# Side-chain replacements in a minibinder against a DUF1488 protein

The target is a DUF1488 domain-containing protein from Pseudomonadota, and the sequence used here may be a single domain of it. The binding site is made of strands and their adjoining loops, and it mixes small, aromatic and charged side chains.

Target sequence: MSLASTSPPITAQAAQADSIGYLALTFVGKRLPLQVLRSAAGYYIGTFDDHDGPCSRESFEYFPSRDAAAKALATGAWTQRSHP

The binder is a helical minibinder of 94 residues that meets this site with helices 2, 3 and 4 and nearby loops.

Starting design: MEESLEEVIERLIELIREGERRAPSLPPERRKKLEGAIESAIFLLDIFIEPAGAEADAEEIEEIIEESGMSEKQKRQYRRNFRKRIERLRAILA

Structure prediction before any mutation:
């Protein structure tokens, strides 16, 4: 299957379905996988760039543990931020 | 010996403010590059210390980091990433 026509802009729902960061793609131009990351504020769902490090915070929520964030990511029980 | 994460963040914030002051005087292509680098730096700050963000003073930043429970490895990773933002901004402003 080819995704050669990765047309910008992409919807938040489409990005979530592909497990990629909507904000990273839309505002940074990078197609990066969603993952659980840590900040001083807590765990969050975001993207990480191998060169530049943390790239976007995709979830509104900060989670109190890695497990809580991982469950939210797996179940979709998190709120997509609409802008950086 | 080594600059703390708090000190790196403070340097970055100062450099962002300098970048904002100088942006109107730069040629259009450099200004756009600078604005992108500032946005990237602000994204990282927002990720790290929201809601305090770029408006946090040194005491607030130190307290947030101390209360976070982050490991030294996590702190080193953030120091490296903040330093990359600093160097990028410096290169554009040079």
């Amino acid at each position: 299957m080819s995704l050669a026509s990765t047309s910008p802009p992409i919807t938040a729902q489409a990005a979530q379905a592909d497990s990629i960061g909507y904000l990273a793609l839309t505002f940074v131009g990078k197609r990066l996988p969603l993952q659980v990351l840590r900040s001083a504020a807590g765990y969050y769902i975001g993207t990480f760039d191998d060169h530049d490090g943390p790239c976007s915070r995709e979830s509104f929520e900060y989670f109190p543990s890695r497990d809580a964030a991982a469950k939210a990511l797996a179940t979709g029980a998190w709120t997509q931020r609409s802008h950086p | 010996m080594e600059e703390s994460l708090e000190e790196v963040i403070e340097r970055l914030i100062e450099l962002i403010r300098e970048g904002e002051r100088r942006a109107p005087s730069l040629p259009p292509e450099r200004r756009k590059k600078l604005e992108g680098a500032i946005e990237s730096a602000i994204f990282l700050l927002d990720i790290f210390i929201e809601p305090a963000g770029a408006e946090a003073d040194a005491e607030e930043i130190e307290e947030i980091i101390e209360e976070s429970g982050m490991s030294e490895k996590q702190k080193r990773q953030y120091r490296r990433n903040f330093r990359k933002r600093i160097e990028r901004l410096r290169a554009i402003l040079a």

All structures and binding effects described here come from computed models of the complex, and none has been measured. Each trial makes its replacements in the binder, beginning from the best design so far, and is compared with that design.

## The central strands and the flanking loops

Trial 1 combines I47->M with N81->E, and the predicted interaction with the target suffers greatly. In the starting design, binder I47 on helix 2 lies against target Y44 and the stretch from P54 to R57, and its backbone forms a hydrogen bond to target S39. Binder N81 on helix 4 only grazes target D52, G53 and P54. The variant cannot be placed reliably on the target, so its contacts are unknown. Methionine may fit the central patch poorly, or glutamate may be repelled by target D52, but this trial does not separate the two.

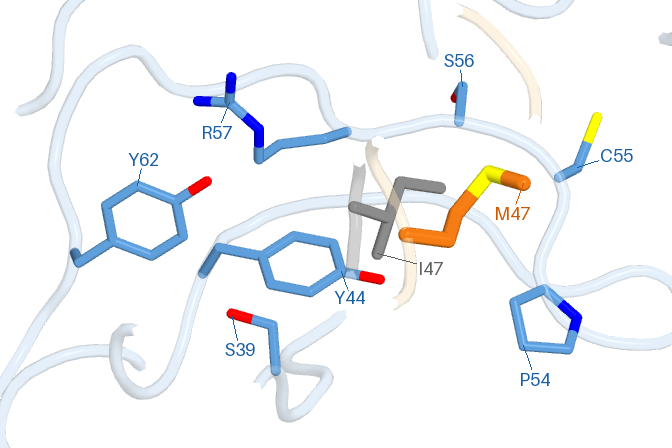
I47->M beside target S39, Y44, P54 to R57 and Y62, with the old side chain in gray, the new one in orange and target residues in blue. Each close-up shows one of several predicted models, with close polar atoms joined by dashes; only those that persist from model to model count as bonds in the text.

Trial 2 introduces M70->F and R88->M, and once both are adopted the binder is predicted to hold the target far more loosely. Binder M70, in the loop between helices 3 and 4, rests against target S39 and A40, while binder R88 on helix 4 forms a salt bridge with target D52. Modelling gives no dependable arrangement for this variant. A rigid ring in place of a flexible chain and the removal of a positive charge are both plausible causes.

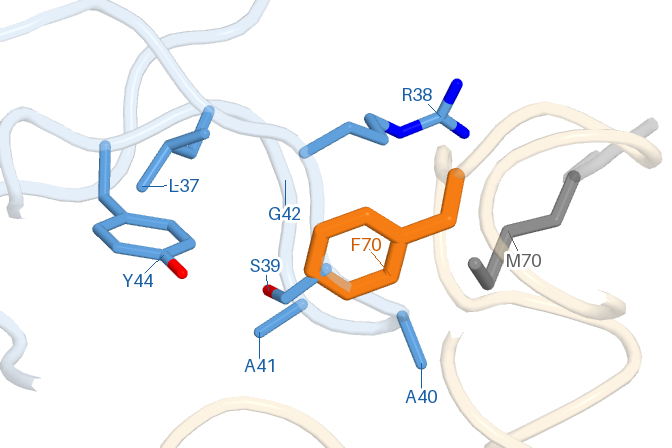
M70->F near target L37 to G42 and Y44, with the variant laid onto the earlier design's pose.

Trial 3 is E50->G, and relative to the best design so far, still the starting one, predicted binding improves greatly. Binder E50, in the loop after helix 2, forms a salt bridge with target R57, whereas G50 makes only glancing contact with target A41 and Y62. The gains appear elsewhere, as hydrogen bonds from the backbone of binder D46 to target Y62, between the backbones of binder F48 and target A41, and from binder Q74 to target R38. Glycine has no side chain and allows unusual backbone angles, so it probably lets the end of helix 2 settle against the target, a fit apparently worth more than the salt bridge. G50 is carried forward.

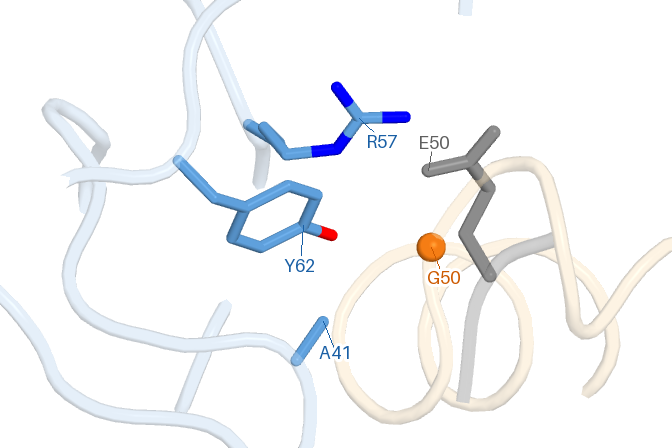
E50->G with target A41, R57 and Y62.

Given M70->H in trial 4, the model expects greatly diminished binding. Binder M70 lies against target S39 and A40, while H70 instead forms a hydrogen bond to target R38, and the binder shifts. Binder F43 leaves target P84 for P54, C55 and S56, and binder D46 loses its salt bridge with target R57 and its backbone hydrogen bond to target Y62. A flexible, nonpolar chain may suit this shallow surface better than a ring, which would also fit the phenylalanine variant of trial 2.

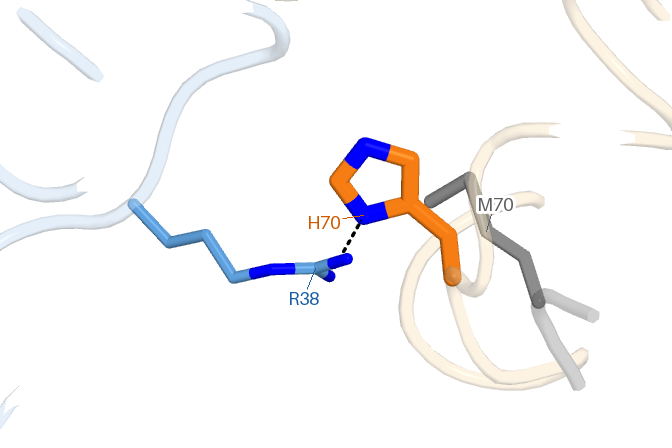
M70->H and target R38, with the old binder laid onto the new pose.

Trial 5 makes I47->M alone, and the computed call is far worse. Binder M47 keeps the backbone hydrogen bond to target S39 and the contacts with target Y44, P54, S56 and R57, and it also reaches C55. However, its backbone no longer bonds to target Y62, and binder Q74 loses its hydrogen bond to target R38. The compact, beta-branched isoleucine may seat helix 2 in a way that the longer methionine cannot.

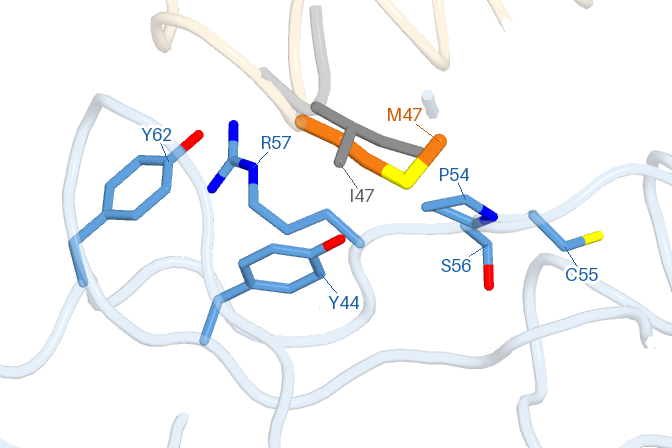
I47->M among target Y44, P54 to R57 and Y62.

In trial 6, G69->Q makes for a far worse predicted binder. Binder G69, in the loop next to M70, barely reaches target R38, and the variant has no trustworthy placement, so the contacts do not explain the loss. Glycine at the end of a helix often adopts a conformation that strains other residues, and this loop may depend on it to position binder S68 and M70.

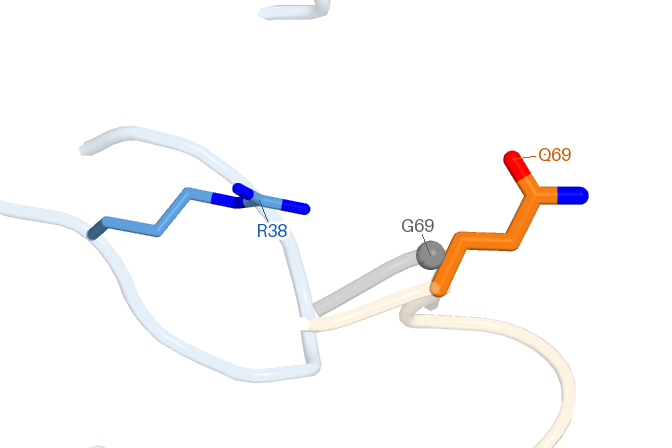
G69->Q near target R38, with the variant laid onto the earlier design's pose.

Trial 7 pairs I47->R with R85->Q, and the modelled interaction suffers severely. Beforehand, binder I47 occupies the patch around target Y44 and P54, and binder R85 on helix 4 lies along target D52 and donates a hydrogen bond to its backbone. The variant's position on the target is uncertain. It brings a long, charged chain to the central patch, near target R57, and removes a positive charge beside target D52. Either change could be responsible.

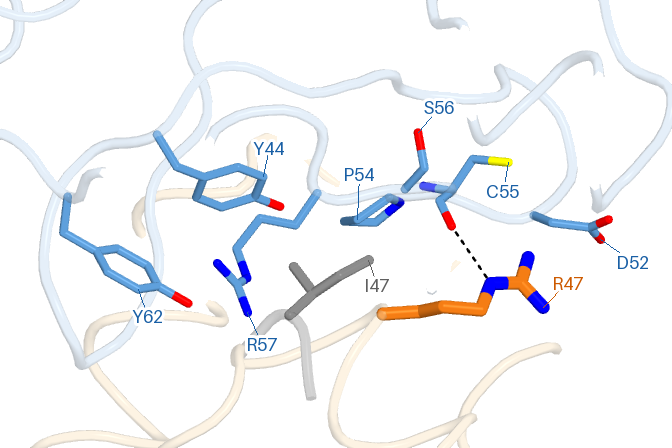
I47->R with target Y44, D52, P54 to R57 and Y62.

Once I47->W is adopted in trial 8, the binder is expected to bind much more loosely. Binder W47 covers the same patch as isoleucine, reaches target C55 and adds a hydrogen bond to target Y44, while binder K84 gains a salt bridge with target D52. On the other hand, the backbone hydrogen bond to target S39 disappears, as do the links from binder D46, Q74 and R85 to target R81, R38 and D52, respectively. The large ring seems to make its local contacts at the expense of the wider fit.

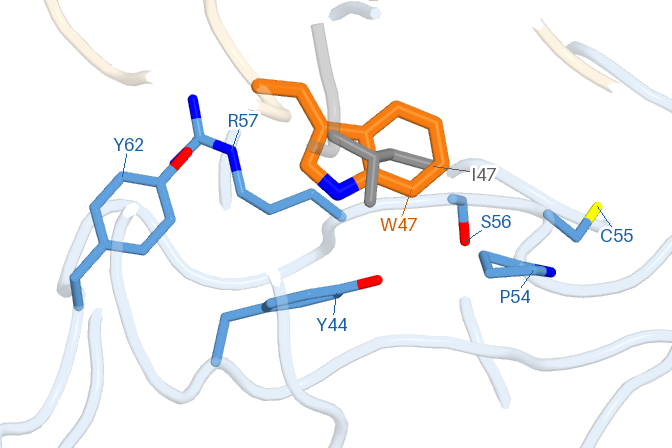
I47->W among target Y44, P54 to R57 and Y62.

## Helix 4 and the rim of the site

Trial 9 combines Y78->S and K84->H, both on helix 4, and relative to the best design so far, predicted binding deteriorates sharply. Binder Y78 lies across target R38, S39 and P54 and forms a hydrogen bond to the R38 backbone, whereas S78 makes no consistent contact. Binder K84 bonds to the backbone of target H51, and the histidine replacing it touches and bonds to target D52 instead. Binder D46 also loses its salt bridges with target R57 and R81, and binder M70 parts from target S39. Removal of the tyrosine ring is a plausible cause, although neither replacement is tested alone.

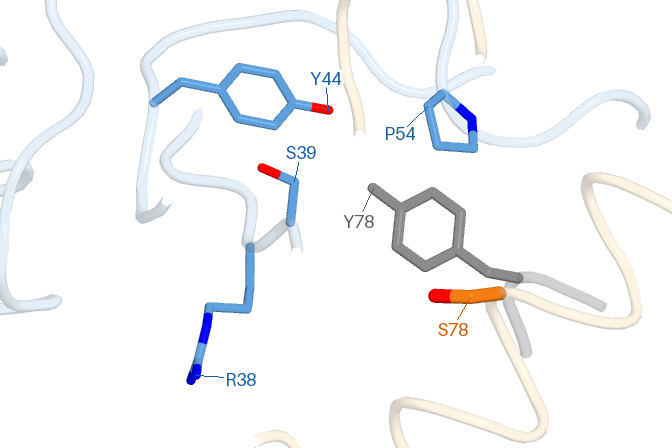
Y78->S with target R38, S39, Y44 and P54.

Given Q74->E in trial 10, the model expects improved binding. Binder Q74 on helix 4 forms a hydrogen bond to target R38, and E74 turns this into a salt bridge. Glutamate is nearly the same size and shape as glutamine, so it probably adds charge attraction without disturbing its neighbours. E74 is carried forward with G50.

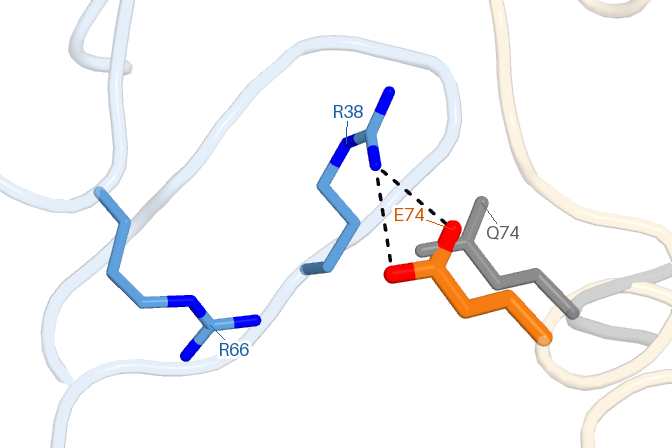
Q74->E with target R38 and R66.

In trial 11, F43->Q and I49->L, both on helix 2, together make for a better predicted binder. Binder Q43 rests against target P84 as the phenylalanine does, and binder L49, like the isoleucine, only brushes target A41. These contacts do not explain the gain, and neither replacement can be credited alone. Both are carried forward with G50 and E74.

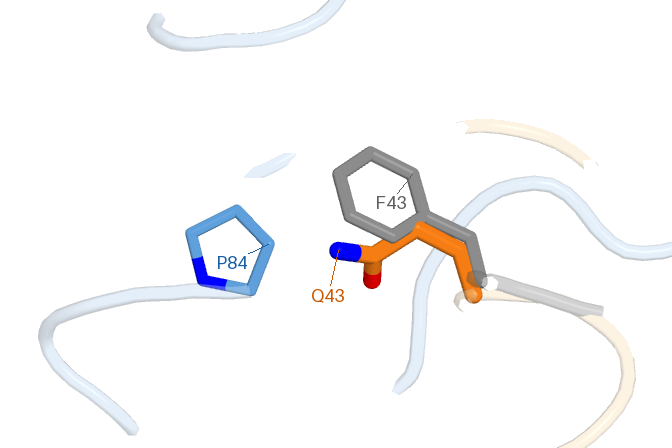
F43->Q beside target P84.

## Helix 3 and the loops at target A40 and H51

Trial 12 makes I64->F and I65->L on helix 3, and the predicted interaction with the target suffers. Binder I64 sits against target A40, but F64 scarcely meets it. Binder position 65 has only marginal contact with that alanine before and after. The weaker contact at position 64 may matter, as may a change in how helix 3 fits against the rest of the binder.

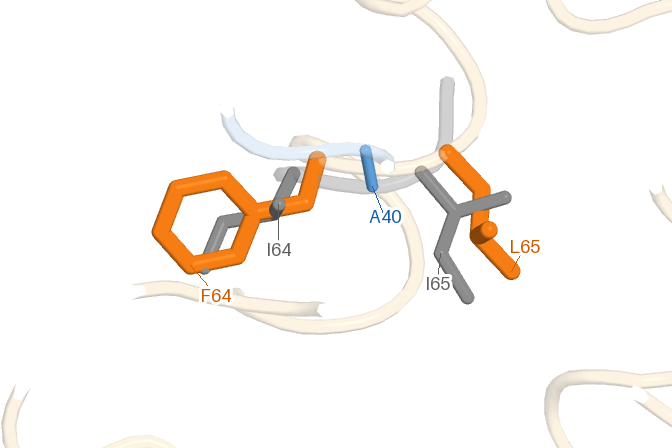
I64->F and I65->L near target A40.

With I65->F adopted in trial 13, the binder is predicted to bind far more loosely. The faint contact of binder I65 with target A40 gives way to no lasting contact at all, which seems too little to account for so large an effect. The isoleucine may chiefly support the binder's own fold, where a side chain of another shape could displace residues that face the target.

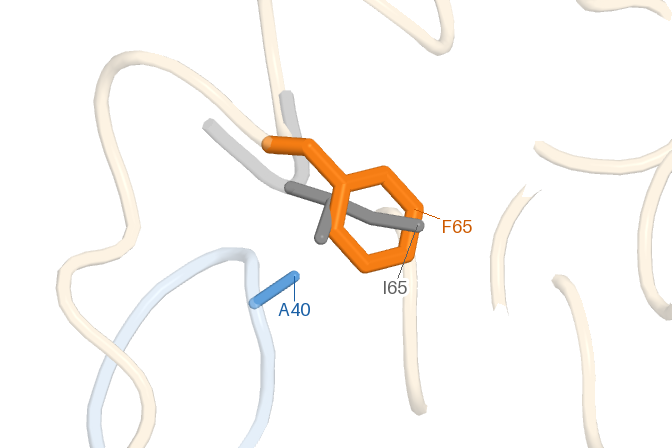
I65->F near target A40.

Trial 14 is K84->Q on helix 4, and relative to the best design so far, predicted binding is essentially unchanged. Binder Q84 keeps the lysine's hydrogen bond to the backbone of target H51 and adds hydrogen bonds to target H51 and D52. These may gain little in competition with water, or may merely offset the loss of a positive charge near the aspartate. The binder retains K84.

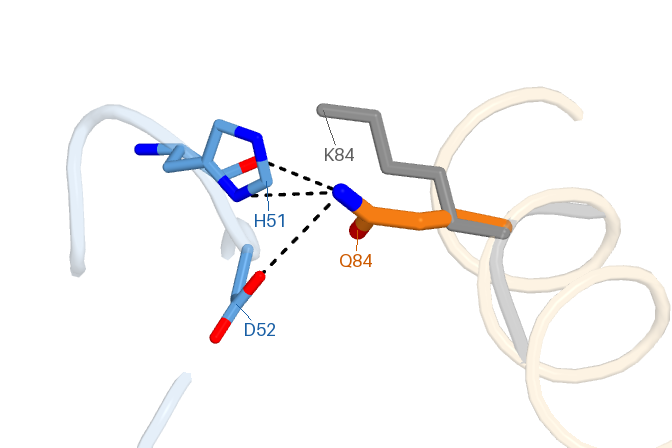
K84->Q with target H51 and D52.

## Helix 2 at the patch around target Y44

Given I47->Y in trial 15, the model expects greatly diminished binding. In the best design so far, binder I47 contacts target Y44 and S56, and its backbone forms hydrogen bonds to target S39 and Y62. Binder Y47 instead lies against target P54, and the binder docks differently. The ring probably cannot be accommodated in the original arrangement.

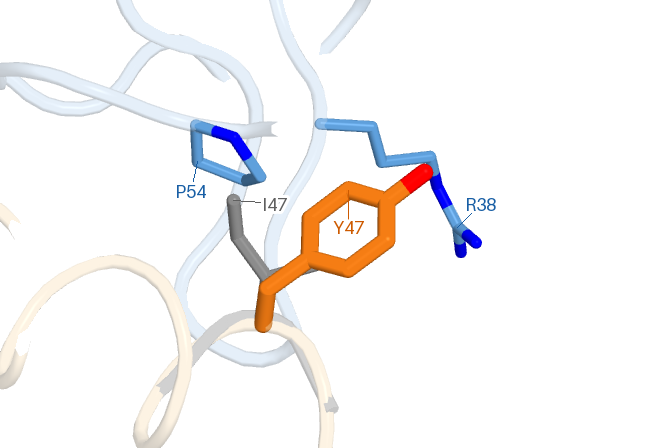
I47->Y with target R38 and P54, with the old binder laid onto the new pose.

Trial 16 applies I47->M to the design carrying Q43, L49, G50 and E74, and the computed call is far worse. Binder M47 spreads over target Y44 and P54 to R57, and binder Q77 gains a contact with target F48. The backbone at binder position 47 keeps its hydrogen bond to target Y62 but loses the one to target S39. In trial 5 the reverse occurs, so in both backgrounds the longer side chain appears to keep the backbone from reaching both partners at once.

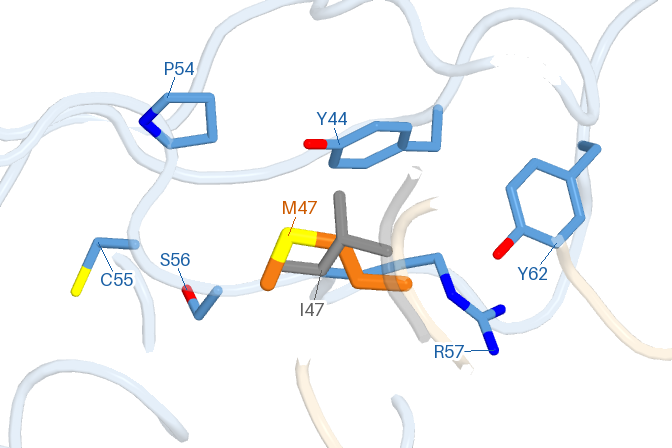
I47->M among target Y44, P54 to R57 and Y62.

## The interface as a whole

The best design overall comes from trial 11 and carries F43->Q, I49->L, E50->G and Q74->E. It is predicted to bind far better than the starting design, and its interface is modelled with confidence.

Final design: MEESLEEVIERLIELIREGERRAPSLPPERRKKLEGAIESAIQLLDIFLGPAGAEADAEEIEEIIEESGMSEKEKRQYRRNFRKRIERLRAILA

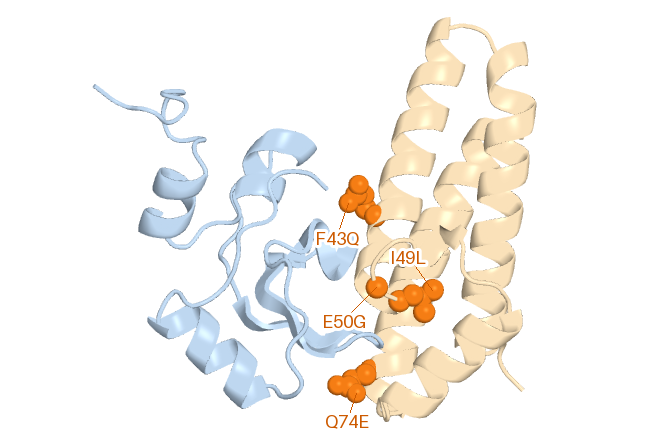
The whole final complex, with the target in pale blue, the binder in pale orange and the side chains that differ from the start as orange spheres.

The predictions favor a binder that brings the backbone at the end of helix 2 close to the target, where binder D46, I47 and F48 form hydrogen bonds with target S39, A40, A41 and Y62. Compact, branched isoleucine is preferred at binder position 47, and glycine is preferred to glutamate at position 50 even at the cost of a salt bridge. Binder Q43 and L49 are favored as a pair.

Around target R38 to A40, the models favor isoleucines at binder positions 64 and 65, glycine at 69, flexible nonpolar methionine at 70 and an acidic side chain at 74. The best design also keeps binder Y78 against target S39 and P54, and binder R85 and R88 beside target D52, although these residues are replaced only in combination with others. Binder position 84 accepts either lysine or glutamine, both of which can donate a hydrogen bond to target H51.

The predictions argue against longer or bulkier side chains at binder position 47, rings at 65 or 70, and glutamine at 69. They also disfavor replacements that add local contacts while giving up the backbone hydrogen bonds at the centre of the site.